# Swaps in a minibinder against the chemotaxis protein CheW

The target was the purine-binding chemotaxis protein CheW from Myxococcaceae, or possibly one domain of it.

Target sequence: MMNAGTQVRAEPYLHFVVGGEHYAAPSARVAEVVPEAHVEPVRDAPPHVRGVLVQEGHPVPVVDLSRLLGQALRTVKARPTVVVAQVQCCGEPLRLGLAVDGVGGPLELSSRDVVPAPSFGAAVPVDFLVGMGRHGEGLVLLMDVERVLSEPQLHTALKLVSGSGPSHRS

The site lay across several strands and loops of CheW, where an 81-residue minibinder was modelled against it.

Starting binder: MRVEIEVGRDPRGRPEYVNVKVDGYTFLIGVEVERRRGRRVYRYNVLTWTPDNRAIRKRDAPPEYLRVVEEVIEALRRAQQ

In silico complex, binder last:
Amino acid sequence: MMNAGTQVRAEPYLHFVVGGEHYAAPSARVAEVVPEAHVEPVRDAPPHVRGVLVQEGHPVPVVDLSRLLGQALRTVKARPTVVVAQVQCCGEPLRLGLAVDGVGGPLELSSRDVVPAPSFGAAVPVDFLVGMGRHGEGLVLLMDVERVLSEPQLHTALKLVSGSGPSHRS
Amino acid sequence: MRVEIEVGRDPRGRPEYVNVKVDGYTFLIGVEVERRRGRRVYRYNVLTWTPDNRAIRKRDAPPEYLRVVEEVIEALRRAQQ
């Protein structure tokens, strides 16, 4: 961590991969990484909602990032890696699981490594990709996990997973 | 056992994360603040990597290293009360 006197701070990011493409999000927004997660399917879910993951006794909706990124349909893993993000909904903190193909090693980026995407925004297919970061000789796409789902989508996803309790429904 | 600790702080000087390296393992402790009924509630989340940079669950790390991480978290709790 560089001090404030340099005007440049390296900050920790989580590096992850979806569909062969490399992404990163600030680690401050990540509550947990769950390799080989058990994600229980939910009936009548929208295409992007993969199911539910129970984290510390609480249901967490899991979304398929490949669908939200507009990637080609592909075989889904039975036990994906899930990045559990901290997001806000109506001033309340919530957890949202992001199904990814894998997580890379520790990554630090400073403002010198980041190119915001405002000049690039019209070419980016989704608004939650907010820039690019240098990683070695390559680039990662920077993701704002707060924007992956809208508040209405978050409420819908939470309602679906909260209703997936015991199978007794008489 | 070789331990290295780095604290990352927000512009107000409050800890945002603590990077703990123990014998090549990396434990990144993130500090989350939640508001409940006007109170601050702190959560401490831990991202864990093996020495060969493979992400694992914290509970799968060697227990002796987890004790170091738990002591750091406890120190954070005392400092933020």

At the start, the binder met a largely nonpolar surface including target Pro12, Val30, Ala31 and Val103 through Pro106, with charged residues nearby. All structures here were computed, as was every verdict on whether binding rose, fell or held; nothing was measured. Each step applied swaps to the incumbent, the best binder so far, and was ranked against it.

## Step 1: p.Tyr17Met + p.Arg43Glu + p.Arg57Phe

The three swaps ranked far worse. Binder Tyr17, on strand 2, had packed against target Pro12; Arg43, on strand 4, had sat near the similarly charged target Arg95; and loop residue Arg57 had grazed target Glu32 through Pro35. Losing a ring against proline may have outweighed any charge relief, but the variant had no reliable pose, and no single swap could be blamed.

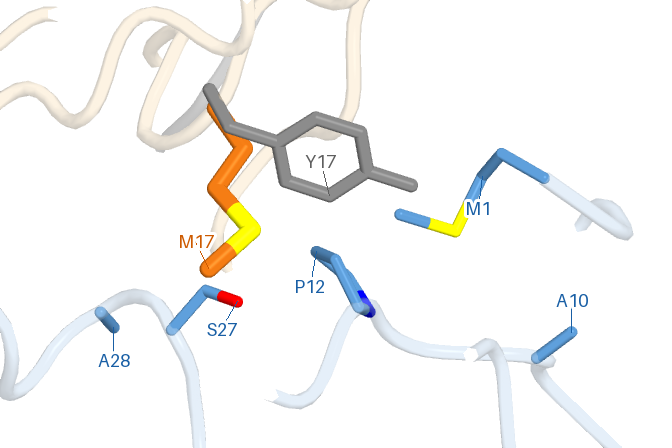
p.Tyr17Met laid onto the incumbent's pose near target Pro12, with the old side chain gray, the new one orange and target residues blue. Only one of the repeated predictions is pictured each time, with dashes for its possible hydrogen bonds; the text counts only contacts that most of the models share.

## Step 2: p.Arg9Gln + p.Glu32Gln + p.Asn45Arg

This set ranked worse. Binder Arg9 (strand 1) had brushed the target's own Arg9, while Glu32 (strand 3) and Asn45 (strand 4) had rested on target Gln86 and Ala31. A long, positive arginine may have fitted poorly near target Arg95, though the variant could not be placed with confidence.

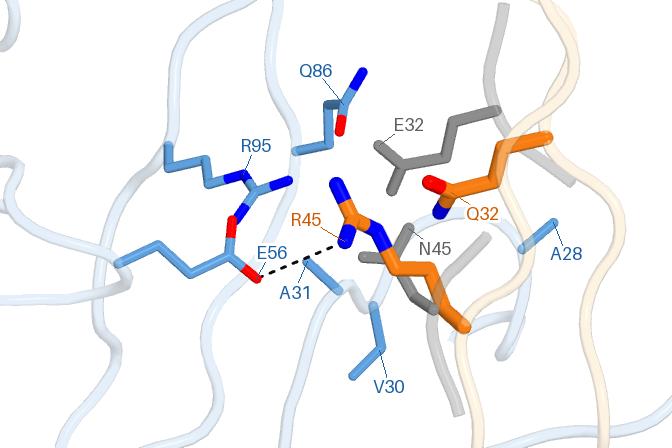
p.Asn45Arg and p.Glu32Gln with target Ala31, Gln86 and Arg95.

## Step 3: p.Ala55Trp

With this swap alone, the design ranked worse. Binder Ala55, on strand 5, had set its methyl group against target Val103. No dependable pose emerged with tryptophan, suggesting too little room for its rings.

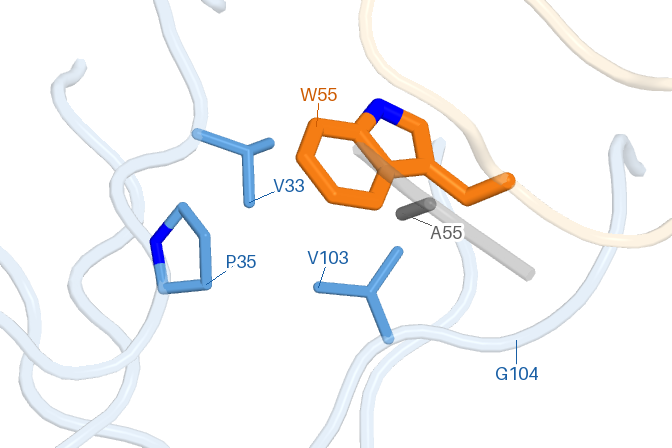
p.Ala55Trp with target Val33, Pro35, Val103 and Gly104.

## Step 4: p.Asn45Trp + p.Trp49Met + p.Arg57Leu

The combination ranked far worse and left the pose uncertain. Binder Trp49, on strand 4, had hydrogen-bonded to the backbone of target Gly104 and lain against Gly105 and Pro106. Methionine offers neither that side-chain donor nor a flat face. Added bulk against target Ala31 and the loss of binder Arg57 could also have contributed.

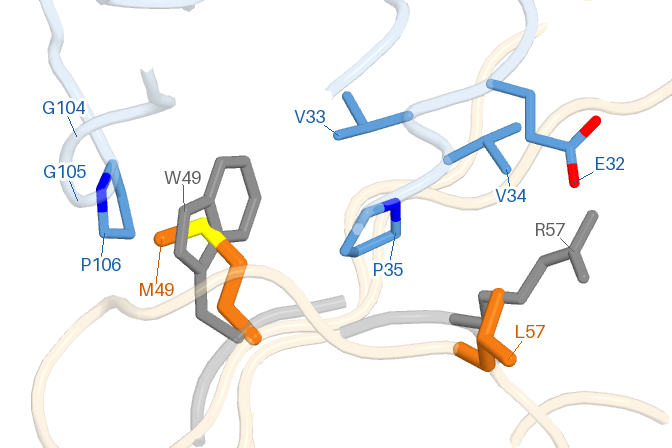
p.Trp49Met and p.Arg57Leu laid onto the incumbent's pose, with target Glu32 through Pro35 and Gly104 through Pro106.

## Step 5: p.Glu16Asp + p.Glu32Arg + p.Arg57Phe

These swaps ranked far worse. Binder Glu16 (strand 2) and Arg57 had made only glancing contact, the former with target Arg9, whereas binder Glu32 had packed on target Gln86. Reversing that charge near target Arg95 was one plausible cause, but there was no trustworthy pose to check.

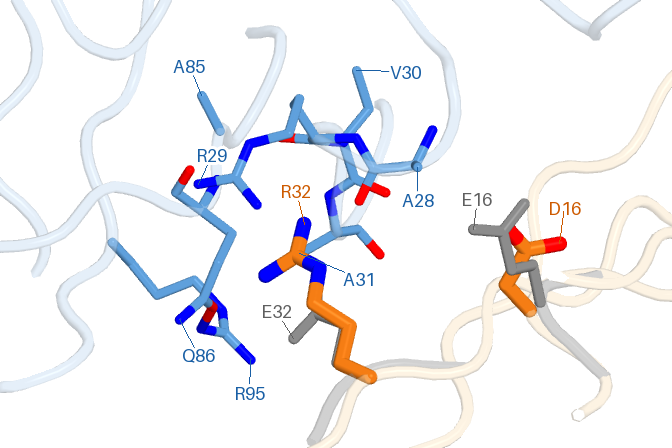
p.Glu32Arg and p.Glu16Asp laid onto the incumbent's pose, with target residues including Gln86 and Arg95.

## Step 6: p.Ile56Leu

The ranking stayed about level, and the incumbent remained. Both isomers at this strand 5 position only skimmed target Pro35, consistent with a neutral exchange at the edge of the interface.

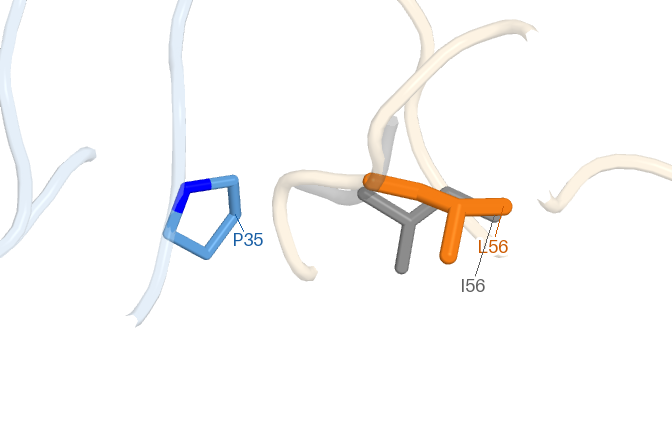
p.Ile56Leu beside target Pro35.

## Step 7: p.Leu47Ala

Alanine here ranked far worse. Binder Leu47, on strand 4, had packed against target Val30 and Glu32. Shortening it probably left a gap in the interface, and the complex no longer had a well-defined pose.

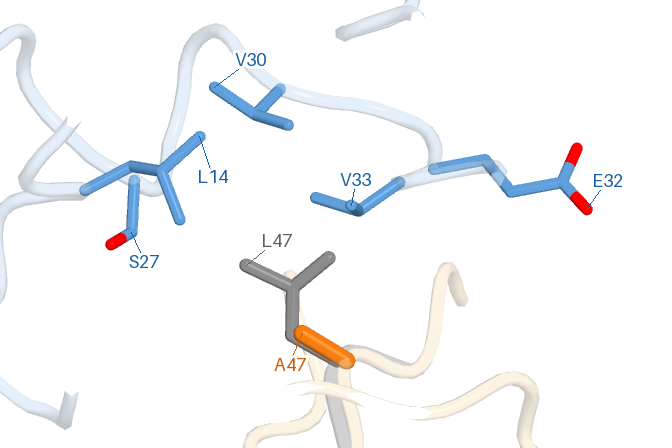
p.Leu47Ala laid onto the incumbent's pose, with target Leu14, Val30 and Glu32.

## Step 8: p.Glu6Asn

This variant ranked far worse and could not be positioned reliably. Binder Glu6, on strand 1, had sat near target Glu108, so neutralizing it might have been expected to ease repulsion. The contacts did not explain the result.

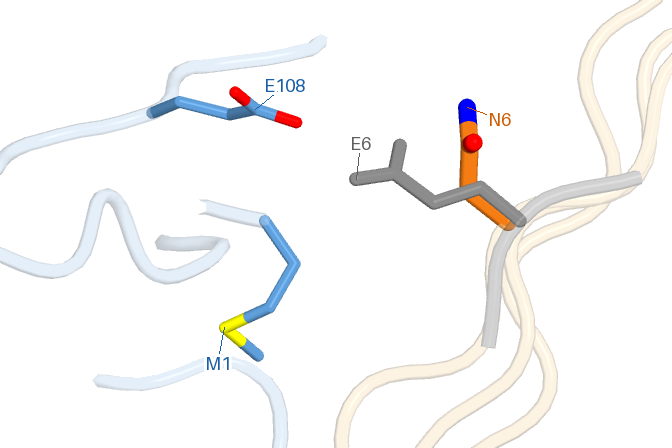
p.Glu6Asn laid onto the incumbent's pose, with target Met1 and Glu108.

## Step 9: p.Glu34Tyr

Tyrosine ranked better, and the variant became the incumbent. Binder Glu34, on strand 3, had only grazed target Gln86 and Pro93, and its replacement made no persistent target contact. The gain may have been indirect, since tyrosine generally suits a strand better than glutamate does.

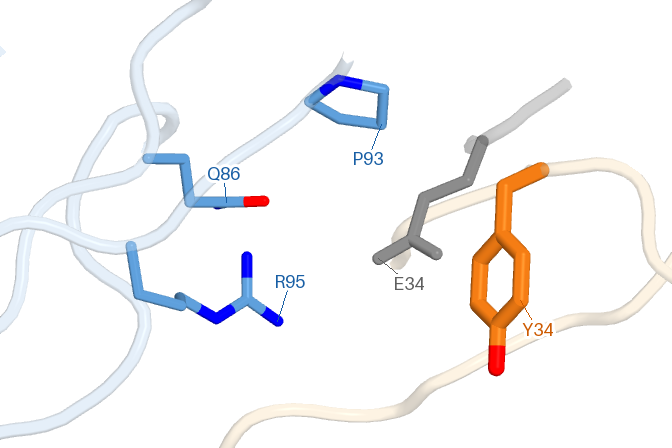
p.Glu34Tyr with target Gln86, Pro93 and Arg95.

## Step 10: p.Gly30Asn

The design ranked far better, and the swap was carried forward. Binder Gly30, on strand 3, had made no lasting contact with the target. Asparagine packed against target Ser27 and hydrogen-bonded to its backbone. The short amide apparently filled unused space while satisfying a polar group.

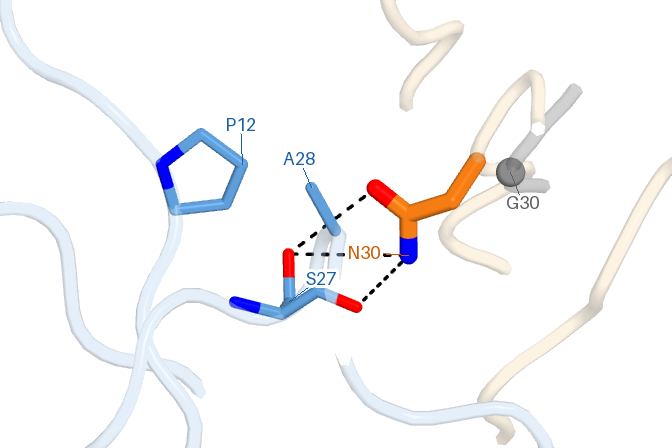
p.Gly30Asn with target Pro12, Ser27 and Ala28.

## Step 11: p.Arg9Glu + p.Tyr34Phe + p.Asn53Glu

Together these ranked better, and all entered the incumbent. Binder position 9 kept a backbone hydrogen bond to target Arg9. Binder Tyr34 had by now settled on target Pro93, and phenylalanine stayed there. On strand 5, Glu53 packed on target Gly105 and Pro106, as Asn53 had. These unchanged contacts did not explain the gain. A negative charge near target Arg9 may have helped, but no swap was tested alone.

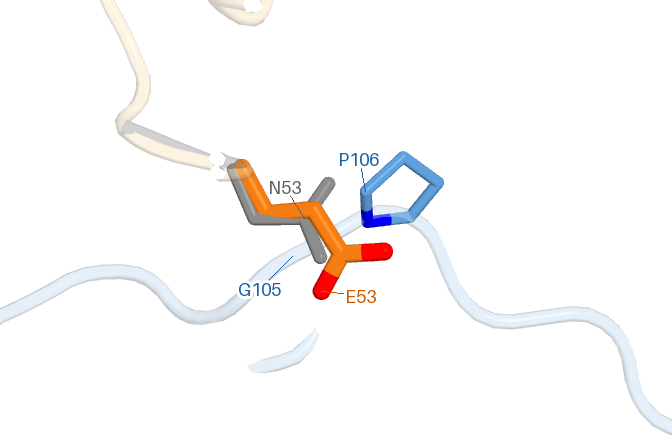
p.Asn53Glu beside target Gly105 and Pro106.

## Step 12: p.Asn45Trp

On its own, this swap ranked far worse. Binder Asn45 had packed on target Ala31; tryptophan kept that contact and also reached target Arg95. The extra contact did not pay, perhaps because the large ring crowded a spot suited to a compact residue.

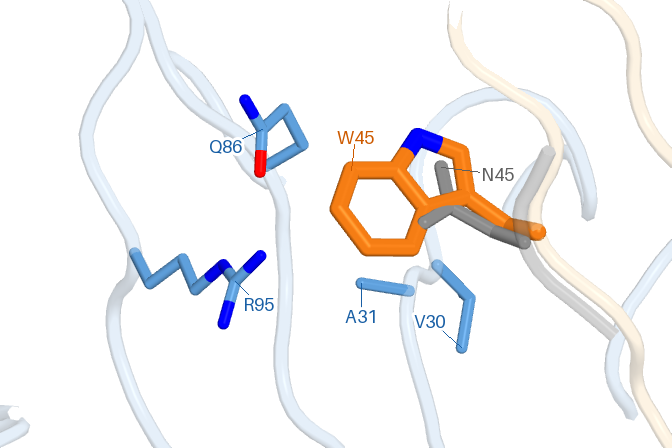
p.Asn45Trp with target Val30, Ala31, Gln86 and Arg95.

## Step 13: p.Ile56Leu

In this incumbent, leucine ranked far worse, unlike in step 6. Binder Ile56 had lightly touched target Val33 and Pro35. Leucine packed more firmly on Pro35, while binder Phe34 lost its contact with target Pro93. A local gain may have shifted the fit elsewhere, and the swap's effect evidently depended on the surrounding design.

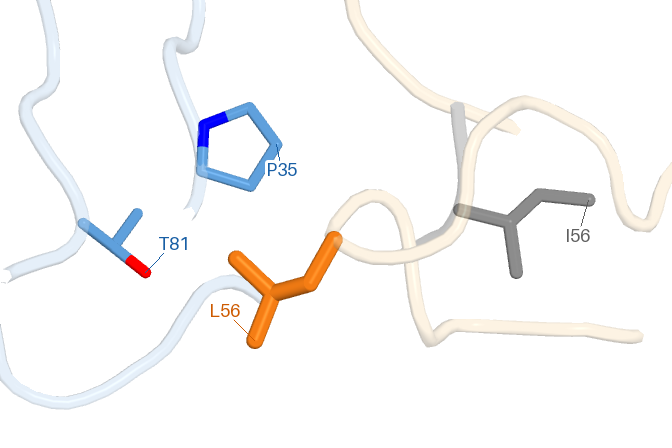
p.Ile56Leu with target Pro35 and Thr81, the old binder laid onto the new pose.

## Step 14: p.Asn45Ile + p.Glu53Ser + p.Ala55Trp

This trio ranked far worse, with no convincing pose. It altered the binder residues resting on target Ala31, on Gly105 and Pro106, and on Val103, respectively. Tryptophan at position 55 had already ranked worse alone, making crowding a suspect, though the other swaps could have added to the loss.

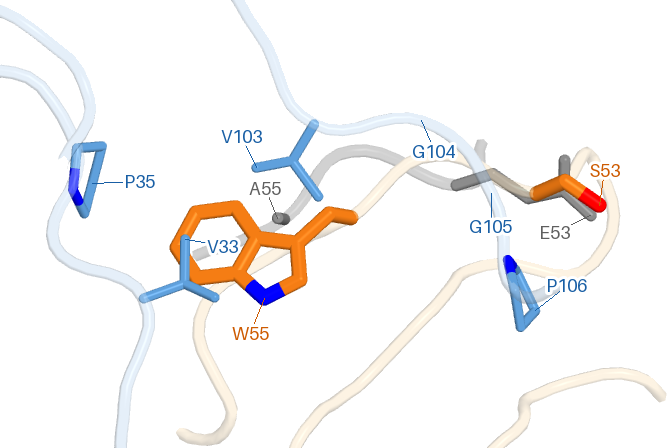
p.Ala55Trp and p.Glu53Ser with target Val33, Pro35 and Val103 through Pro106.

## Step 15: p.Leu47Tyr

Tyrosine at this position ranked far worse and gave no credible pose. Its rigid ring and hydroxyl probably did not fit where leucine had lain against target Val30 and Glu32. Taken with the alanine result, this suggested a narrow tolerance for size and shape.

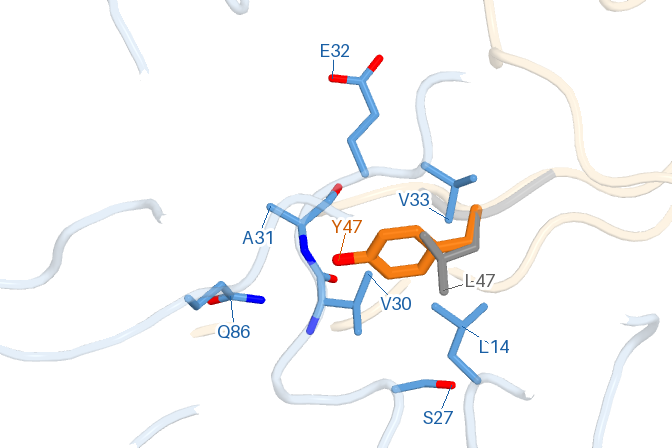
p.Leu47Tyr laid onto the incumbent's pose, with target residues including Val30 and Glu32.

## Step 16: p.Arg36Lys

Lysine ranked about the same, so arginine stayed. Binder Arg36, on strand 3, had formed a salt bridge with target Glu92, whereas lysine held no stable target contact. The bridge seemed to contribute little, as is common for solvent-exposed charge pairs.

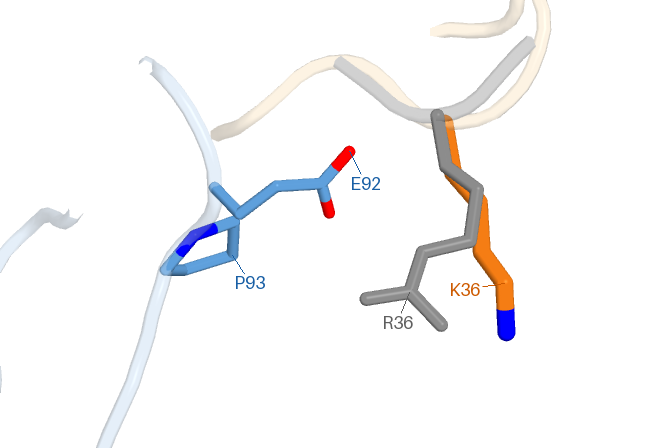
p.Arg36Lys near target Glu92 and Pro93.

## Step 17: p.Trp49Phe

The smaller ring ranked far worse. Phenylalanine still packed on target Leu14, Gly105 and Pro106, but lacked tryptophan's hydrogen bond to the Gly104 backbone. Binder Thr26 and Glu53 also lost their packing on target Pro106. New hydrogen bonds from binder Asn30 to target Ser27 and between the binder Glu53 and target Gly105 backbones did not compensate, nor did binder Ala55 packing on target Val33. Tryptophan's breadth and ring NH probably both mattered.

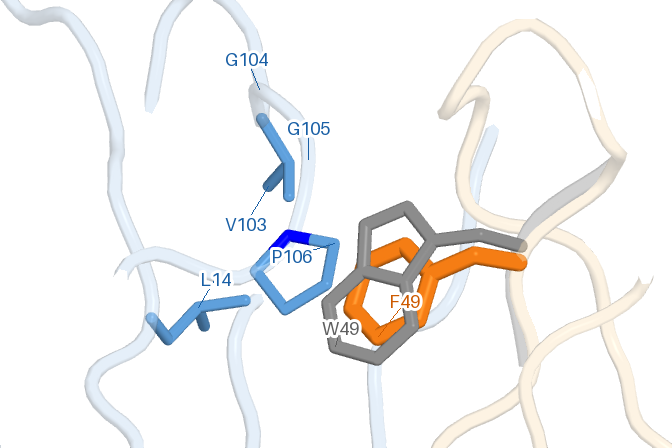
p.Trp49Phe with target Leu14 and Val103 through Pro106.

## Step 18: p.Val46Ala

This swap ranked far worse. Binder Val46, on strand 4, had scarcely reached target Ala31; alanine made no steady contact, and binder Glu16 gained a salt bridge to target Arg9. These changes hardly explained so large a drop. Valine may have supported the binder's own sheet.

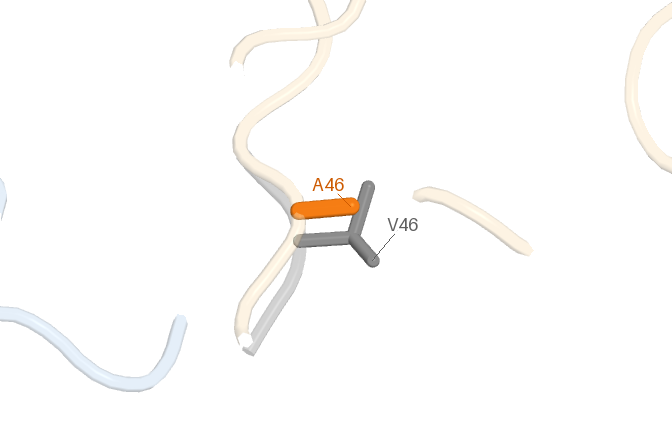
Close-up of p.Val46Ala, with no target residue near enough to be drawn.

## The resulting design

The best design came from step 11 and differed from the start by p.Arg9Glu + p.Gly30Asn + p.Glu34Phe + p.Asn53Glu. It ranked far better than the starting binder, with a confidently predicted interface.

Final binder: MRVEIEVGEDPRGRPEYVNVKVDGYTFLINVEVFRRRGRRVYRYNVLTWTPDERAIRKRDAPPEYLRVVEEVIEALRRAQQ

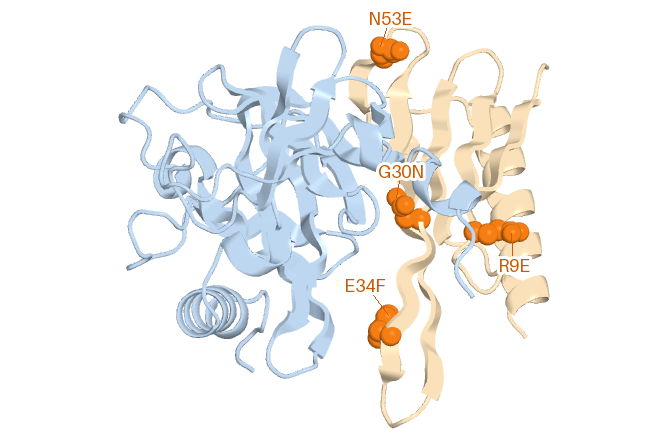
The whole final complex, with the target pale blue, the binder pale orange and side chains that differ from the start as orange spheres.

## What CheW wants from a binder

The predictions favored tryptophan at binder position 49, covering target Gly105 and Pro106 while bonding to the Gly104 backbone; a medium aliphatic leucine at 47, against target Val30 and Glu32; and asparagine at 30, bonding to the backbone of target Ser27. They also favored compact Asn45 and Ala55 against target Ala31 and Val103, and an aromatic ring at 34, near target Pro93. Binder Glu9 and Glu53 were supported only as part of a group, and Tyr17 and Glu32 were never changed alone.

The predictions disfavored tryptophan at binder positions 45 and 55, alanine or tyrosine at 47, and phenylalanine at 49. They also favored keeping Glu6, Val46 and, in the final design, Ile56, despite their unpromising contacts. An added contact or a removed like charge did not by itself improve predicted binding.